# Substitutions in a minibinder against an Alkalibacillus nuclear transport factor 2 family protein

The target is a nuclear transport factor 2 family protein from Alkalibacillus, possibly a single domain of it.

Target sequence: MNIVCEESCGNAPRKALLRDFSIALTSGDVDAFQDLAVDDLEWQYVGGDKIVGLDQLRHTIQSKGEDNIQELRLENIITHGKTAAVDGVIHYENETYMFCDVYEFNRADKNGKVTKVKSYLIPVPS

Starting binder sequence: SENRRNLERLRAELRALLAEAAANPGGSSRAAHDRARAIVRRFMREHPGVPDQDAMHLLGIFLRLL

Predicted structure:
Amino acid sequence: MNIVCEESCGNAPRKALLRDFSIALTSGDVDAFQDLAVDDLEWQYVGGDKIVGLDQLRHTIQSKGEDNIQELRLENIITHGKTAAVDGVIHYENETYMFCDVYEFNRADKNGKVTKVKSYLIPVPS
Amino acid sequence: SENRRNLERLRAELRALLAEAAANPGGSSRAAHDRARAIVRRFMREHPGVPDQDAMHLLGIFLRLL
Repeated sequence: MNIVCEESCGNAPRKALLRDFSIALTSGDVDAFQDLAVDDLEWQYVGGDKIVGLDQLRHTIQSKGEDNIQELRLENIITHGKTAAVDGVIHYENETYMFCDVYEFNRADKNGKVTKVKSYLIPVPS
Repeated sequence: SENRRNLERLRAELRALLAEAAANPGGSSRAAHDRARAIVRRFMREHPGVPDQDAMHLLGIFLRLL
């Protein structure tokens, strides 16, 4: 999997955390992200299902162990207080999606953990 | 509407695939992705009145989950 981060990706502690979280989820690196989120993390796919609990998310990632994501492109990382957004592009072998993930943290400082993610996903011509 | 009901049936079929994949974590992620693609391609052939973008949106969600 190729990873591309646009300008200033990770030039602040919260932005680096969001970059690392996005990469860990995409690559299936369960150990790397379990310290970045609370145990009762909620992940809502808009128009789809909600995953409740870090354990459930970990089982989902484990099922993706041979994932064929070719490229993860992170275009913008925007942070403000306890909220943040990451947008970009996911390239699969035969499909391309644009996404925007909106994050909530339990703290505004660098020790904050992710409590919720709301994920928007739009298919684009490949 | 009929399109909404057909999309709900597609989502249920993909959810069943996700549950099967989660129950068999030693299975191939590539095989699960290919099955999801086949399910969605068949759906689009059978339901041409449903915009392709709506079916492809559901595929994308399950590709991120699988």

Every structure and binding outcome here comes from prediction, and nothing has been measured.

## Step 1: G60V

Against the starting design, our initial baseline, G60V is computed to be strongly unfavorable. G60 lies in the binder's third helix, where its backbone hydrogen-bonds to target Y97. With valine, the binder has no reliable placement on the target. Such a close backbone approach probably leaves little room for a branched side chain.

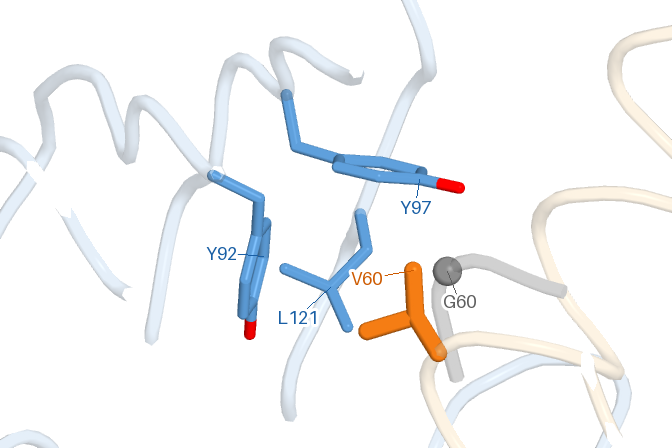
G60V near target Y92, Y97 and L121, with the old side chain in gray, the new one in orange and target residues in blue. Dashes in these pictures mark polar contacts in a single prediction; the description keeps to bonds found in a majority of the models.

## Step 2: G60F

Phenylalanine at the same position, G60F, is also computed to be highly unfavorable. A ring could in principle stack against target Y97, but glycine's hydrogen bond gives way to a complex that cannot be modelled with confidence. Crowding is again the likely cause, so G60 stays.

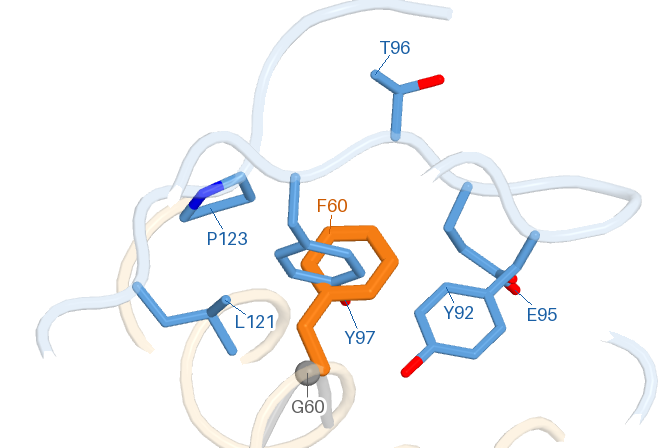
G60F, laid onto the baseline pose, with target Y92, E95, T96, Y97, L121 and P123.

## Step 3: F62Y

F62Y is computed to be strongly favorable. F62, in the third helix, has no persistent contact with the target, whereas tyrosine hydrogen-bonds to target D49. The added hydroxyl suits a carboxylate partner and preserves the ring, which plausibly explains the gain. Binder R64 loses its backbone hydrogen bond to target K64, and binder L65 its packing against target I51, but the variant becomes the baseline.

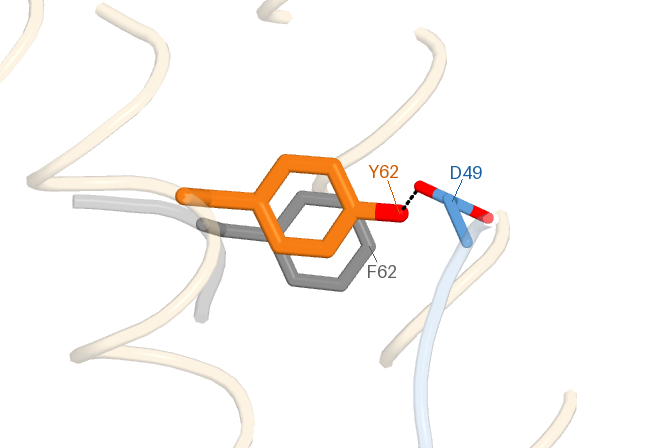
F62Y beside target D49.

## Step 4: L58W

The substitution L58W is computed to be unfavorable by a wide margin. L58, also in the third helix, only grazes target G47, while tryptophan rests against target G48. Binder L59 gains contact with target E95, but binder Q53 leaves target P123. The bulky indole may shift the helix in its site.

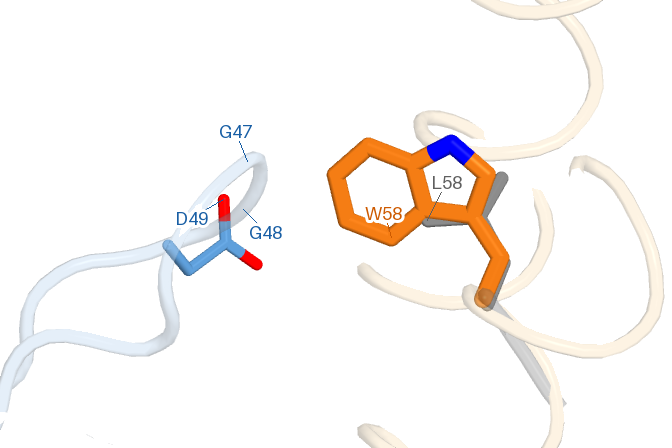
L58W next to target G47, G48 and D49.

## Step 5: L66E

At the binder's C-terminus, L66E is computed to be unfavorable. Leucine holds no stable contact in this baseline, and glutamate merely brushes target Q62 and K64 without forming a salt bridge. Binder R64 gains a hydrogen bond to target S119, and binder L65 regains target I51. However, binder Q53 loses target P123, and binder Y62 loses its bond to target D49, which may be the greater cost.

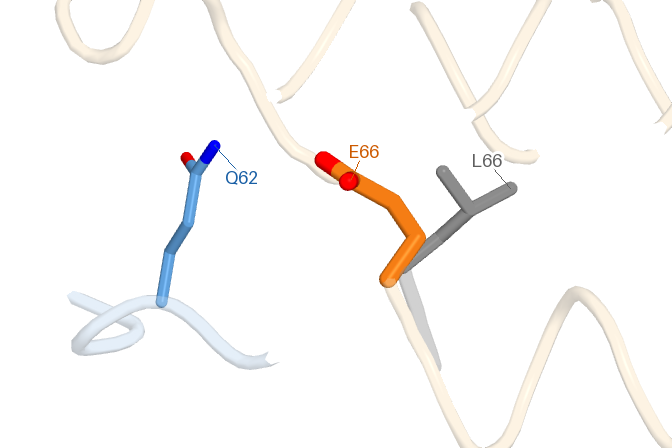
L66E near target Q62.

## Step 6: L65H

L65H is computed to be unfavorable. L65 ends the third helix and leans against target Y45. Histidine keeps that contact, hydrogen-bonds to the same tyrosine and reaches target I51, so the contacts alone do not explain the result. Perhaps partly burying a polar ring among hydrophobic side chains costs more than the bond returns.

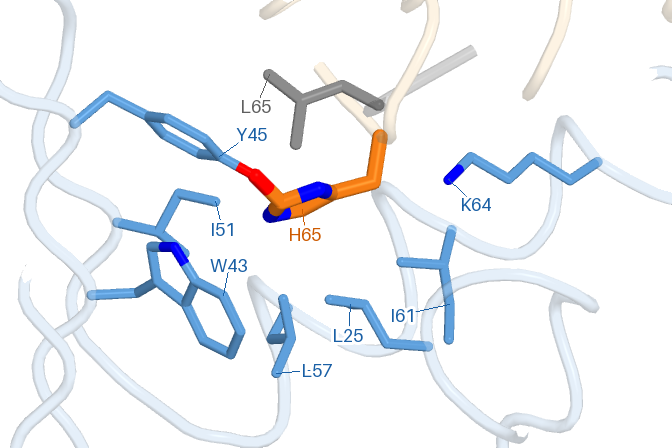
L65H among target L25, W43, Y45, I51, L57, I61 and K64.

## Step 7: L63F

Enlarging a neighboring leucine, L63F, is computed to be unfavorable. L63 sits against target Y92 from the third helix. Phenylalanine touches both Y92 and E95 of the target, and binder R30 picks up target D67. These additions offer no clear reason for the decline, though the rigid ring may fit less well than leucine.

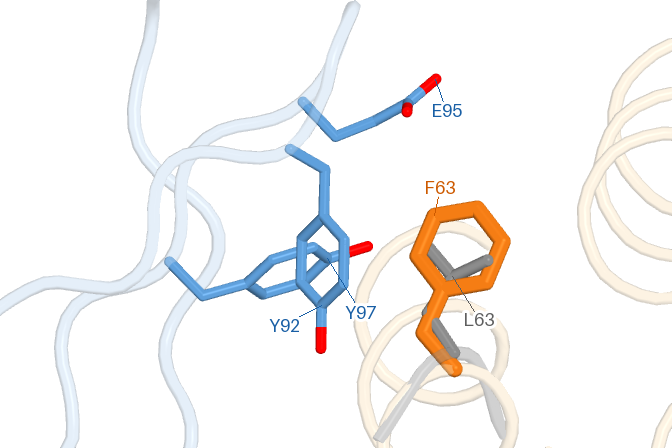
L63F with target Y92, E95 and Y97.

## Step 8: R15Y

In the binder's first helix, R15Y is computed to be very unfavorable. R15 forms a salt bridge with target D49, and tyrosine leaves the binding mode uncertain. Although binder Y62 pairs well with that aspartate, position 15 appears to need the charge or reach of arginine.

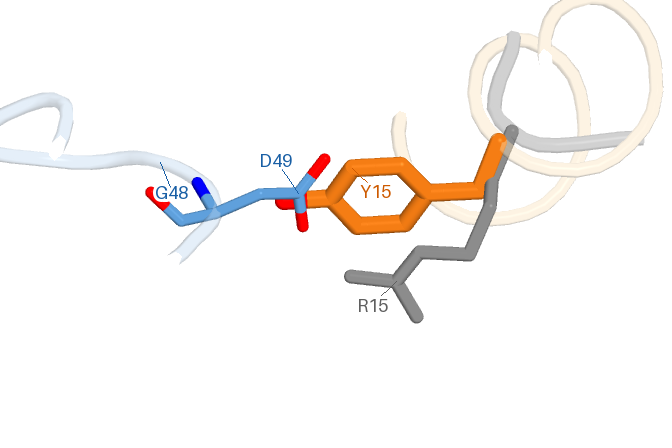
R15Y, superimposed on the baseline pose, near target G48 and D49.

## Step 9: L63I

L63I is computed to be strongly unfavorable. Leucine's packing against target Y92 is replaced by no dependable docking at all. Isoleucine is the same size but branches closer to the backbone and is less suited to a helix. Together with L63F, this suggests that shape matters here and hydrophobicity alone is insufficient.

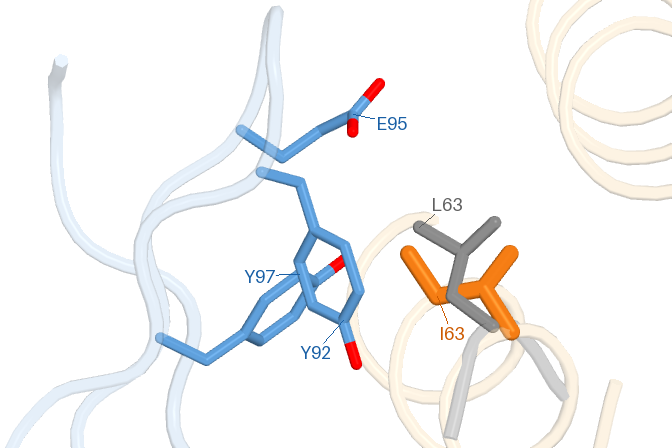
L63I with target Y92, E95 and Y97.

## Step 10: R64A

Truncation by R64A is computed to be severely unfavorable. From the third helix, R64 lies against target Y45, I90 and L121 and forms a salt bridge with target D101. Arginine suits this combination, with an aliphatic stem for packing and a charged tip for the carboxylate. Alanine supplies neither reach nor charge, and no convincing complex emerges.

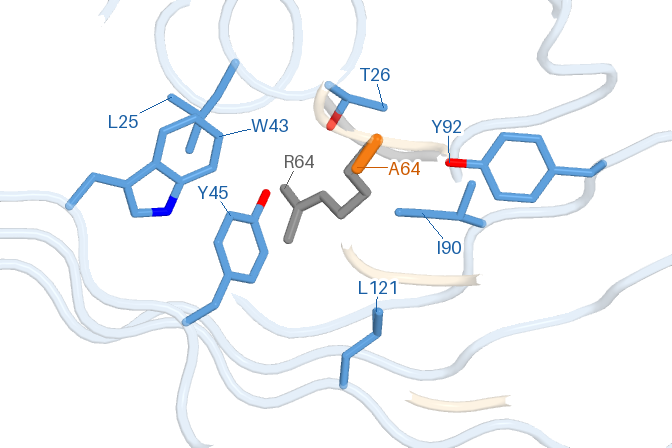
R64A, placed on the baseline pose, among target L25, T26, W43, Y45, I90, Y92 and L121.

## Step 11: G60P

G60P is computed to be markedly unfavorable. Proline contacts target Y97 and L121 but loses glycine's backbone hydrogen bond to Y97. Binder L63 gains target Y97, and binder R64 recovers its backbone bond to target K64. Meanwhile, binder M56 loses its own bond to target Y97, and both it and binder Q53 leave target P123. As with valine and phenylalanine, added bulk probably obstructs the close approach, and proline may also bend the helix.

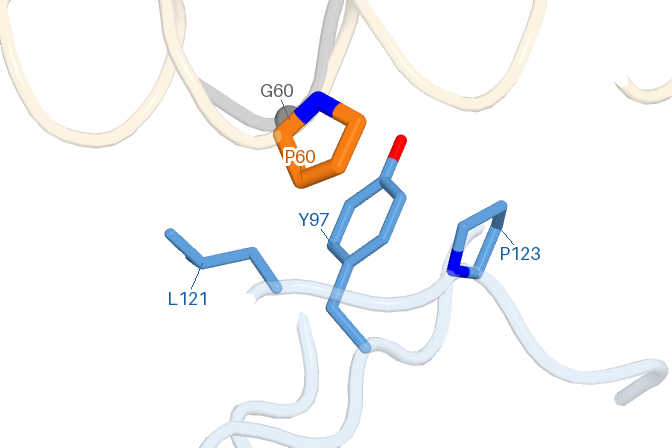
G60P against target Y97, L121 and P123.

## Step 12: A55V

A55V is computed to be favorable. Neither alanine nor valine at this third-helix position makes lasting contact with the target. The gains appear elsewhere: the backbones of binder A21 and A22 hydrogen-bond to target S63 and Q62, respectively, and binder S29 bonds to the backbone of target G65. Valine may adjust the binder's internal packing and so seat these distant residues better. The baseline now carries F62Y/A55V.

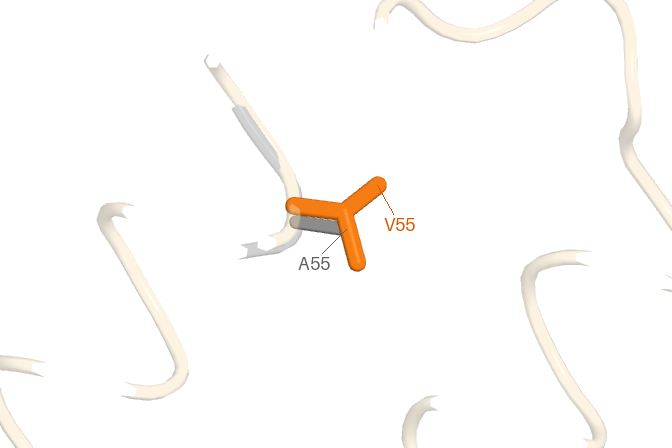
A55V, with no target residue close enough to be drawn.

## Step 13: L59A

Against this baseline, L59A is computed to be highly unfavorable. L59, in the third helix, packs against target E95, and with alanine the binder finds no well-defined position. Removing most of the side chain probably leaves a gap at the interface or weakens the support between the binder's helices.

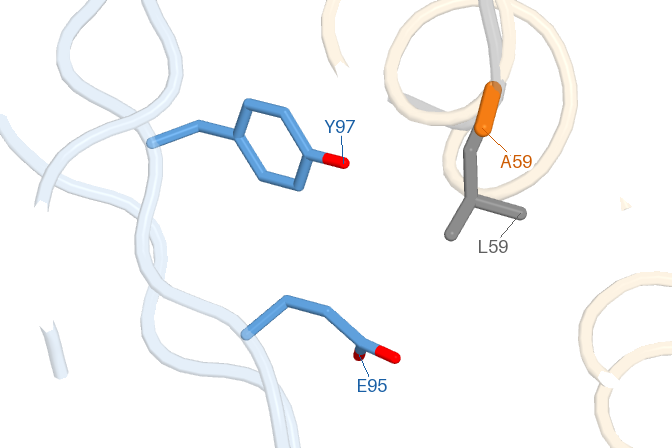
L59A, overlaid on the baseline pose, near target E95 and Y97.

## Step 14: A21L

Near the end of the first helix, A21L is computed to be unfavorable. Alanine's backbone hydrogen-bonds to target S63, whereas leucine keeps no consistent contact, and binder P25 also loses target Q62. Leucine has the same backbone groups, so its bulk probably holds this segment away from the target loop.

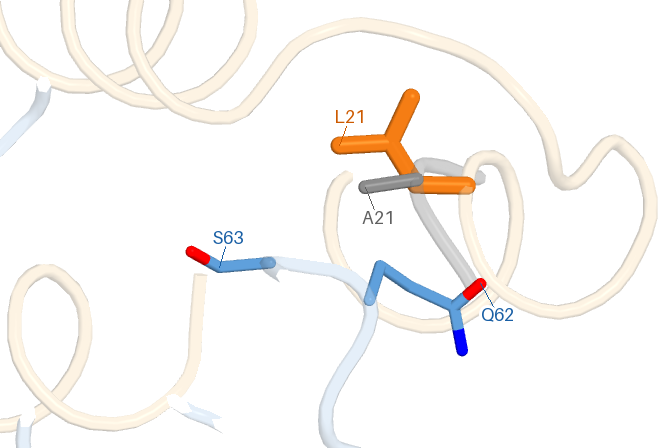
A21L near target Q62 and S63.

## Step 15: L59M

L59M is computed to be strongly unfavorable, although methionine preserves leucine's contact with target E95. Binder L65 gains target T60, but binder A21, A22 and H33 lose their hydrogen bonds to target S63, Q62 and N68, respectively. Considered alongside L59A, this suggests that leucine's particular shape helps position the other helices.

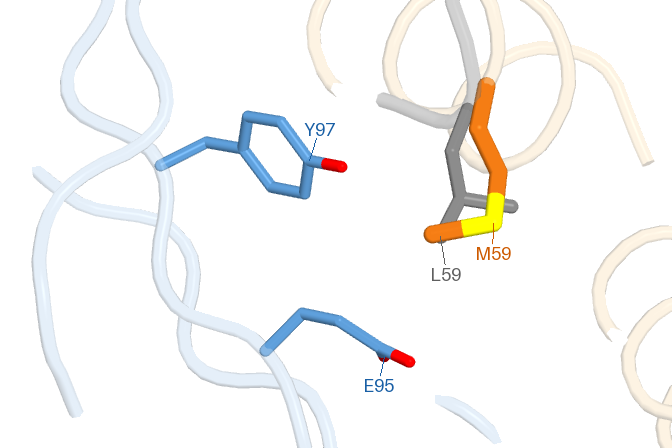
L59M beside target E95 and Y97.

## Step 16: S29N

In the second helix, S29N is computed to be unfavorable to a large degree. S29 nestles against target K64 and G65, hydrogen-bonds to the G65 backbone, and bonds to target N68 through both backbone and side chain. Asparagine retains only the packing. Binder L65 gains target I51, but binder A21, A22 and P25 lose their bonds or packing with target Q62 and S63. The longer amide seems unable to reproduce serine's compact geometry.

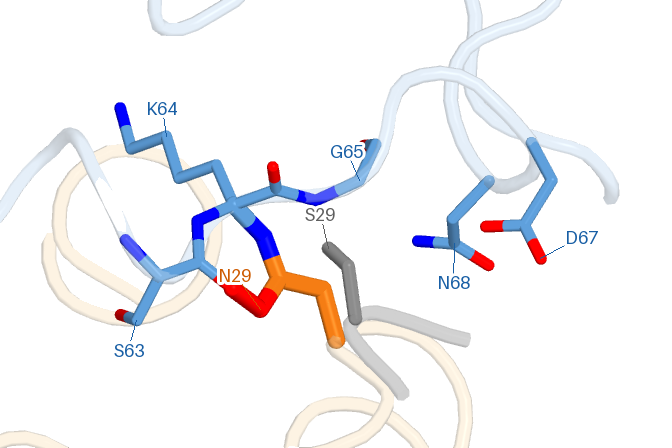
S29N along target S63, K64, G65, D67 and N68.

## Step 17: P25H

The substitution P25H is computed to be unfavorable. P25, in the loop between the binder's first and second helices, rests on target Q62, and histidine provides no sustained contact in its place. Losing proline's backbone restraint may also loosen the loop.

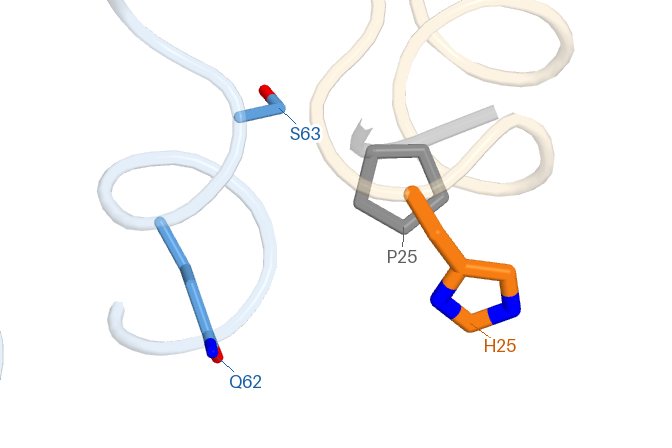
P25H near target Q62 and S63.

## Step 18: R64Y

R64Y is computed to be very unfavorable. In this baseline, R64 packs against target Y45, I90 and L121, pairs with target D101, and makes backbone hydrogen bonds to target K64 and Y92. Tyrosine, like alanine, yields no trustworthy arrangement of the complex. Bulk alone evidently does not replace arginine, whose charge and flexible reach probably both matter.

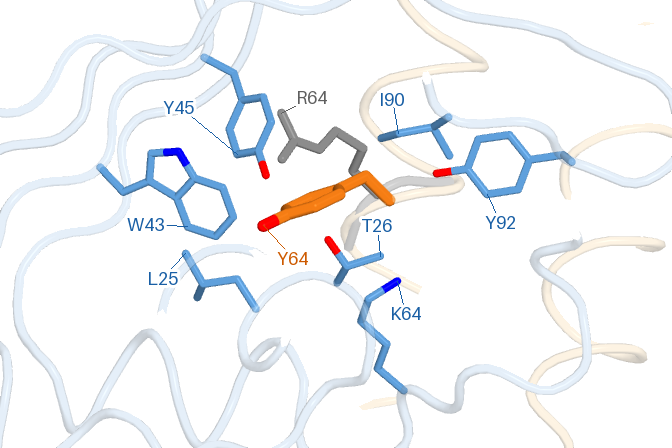
R64Y, laid onto the baseline pose, among target L25, T26, W43, Y45, K64, I90 and Y92.

## The resulting design

The best design of the run is F62Y/A55V. It is computed to be far more favorable than the start, and its interface is predicted with confidence.

Final binder sequence: SENRRNLERLRAELRALLAEAAANPGGSSRAAHDRARAIVRRFMREHPGVPDQDVMHLLGIYLRLL

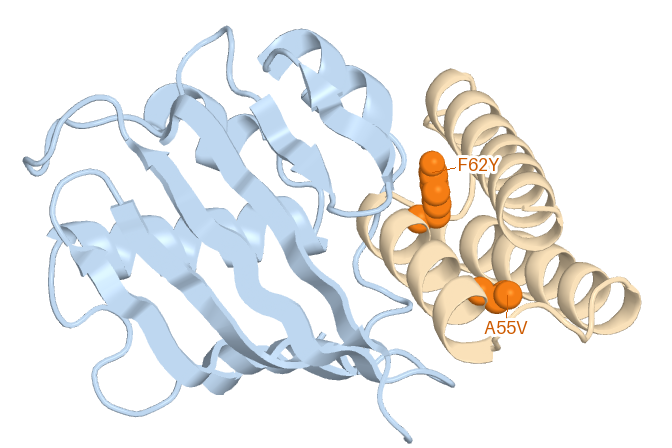
The whole final complex, with the target in pale blue, the binder in pale orange and the side chains changed by F62Y/A55V as orange spheres.

## What this target wants from a binder

The predictions favor a closely fitted third helix. They call for arginine at binder position 64, to span the target's Y45, I90 and L121 surface and pair with D101, and for glycine at binder position 60, where the backbone meets target Y97. Leucine is preferred over the alternatives tried at binder positions 59, 63 and 65, facing target E95, Y92 and Y45, respectively. Valine at binder position 55 appears to help indirectly.

Around target D49, the models favor a positive charge from binder R15 and an aromatic hydrogen-bond donor from binder Y62. Along the target loop from Q62 to N68, they favor compact residues: binder A21 for close backbone approach, P25 for packing and S29 for short-reach hydrogen bonds. Binder R11, R30 and R37 add modelled salt bridges to target D49, E93 and E95, respectively, though no step tests them.

The predictions argue against added bulk at binder positions 21, 29, 58 and 60, against removing the charge at 15 or 64, and against histidine at 65 or glutamate at 66. Even conservative replacements of binder L59 and L63 fare poorly. A new contact is expected to help mainly when the surrounding fit survives, so each substitution should be judged across the whole interface.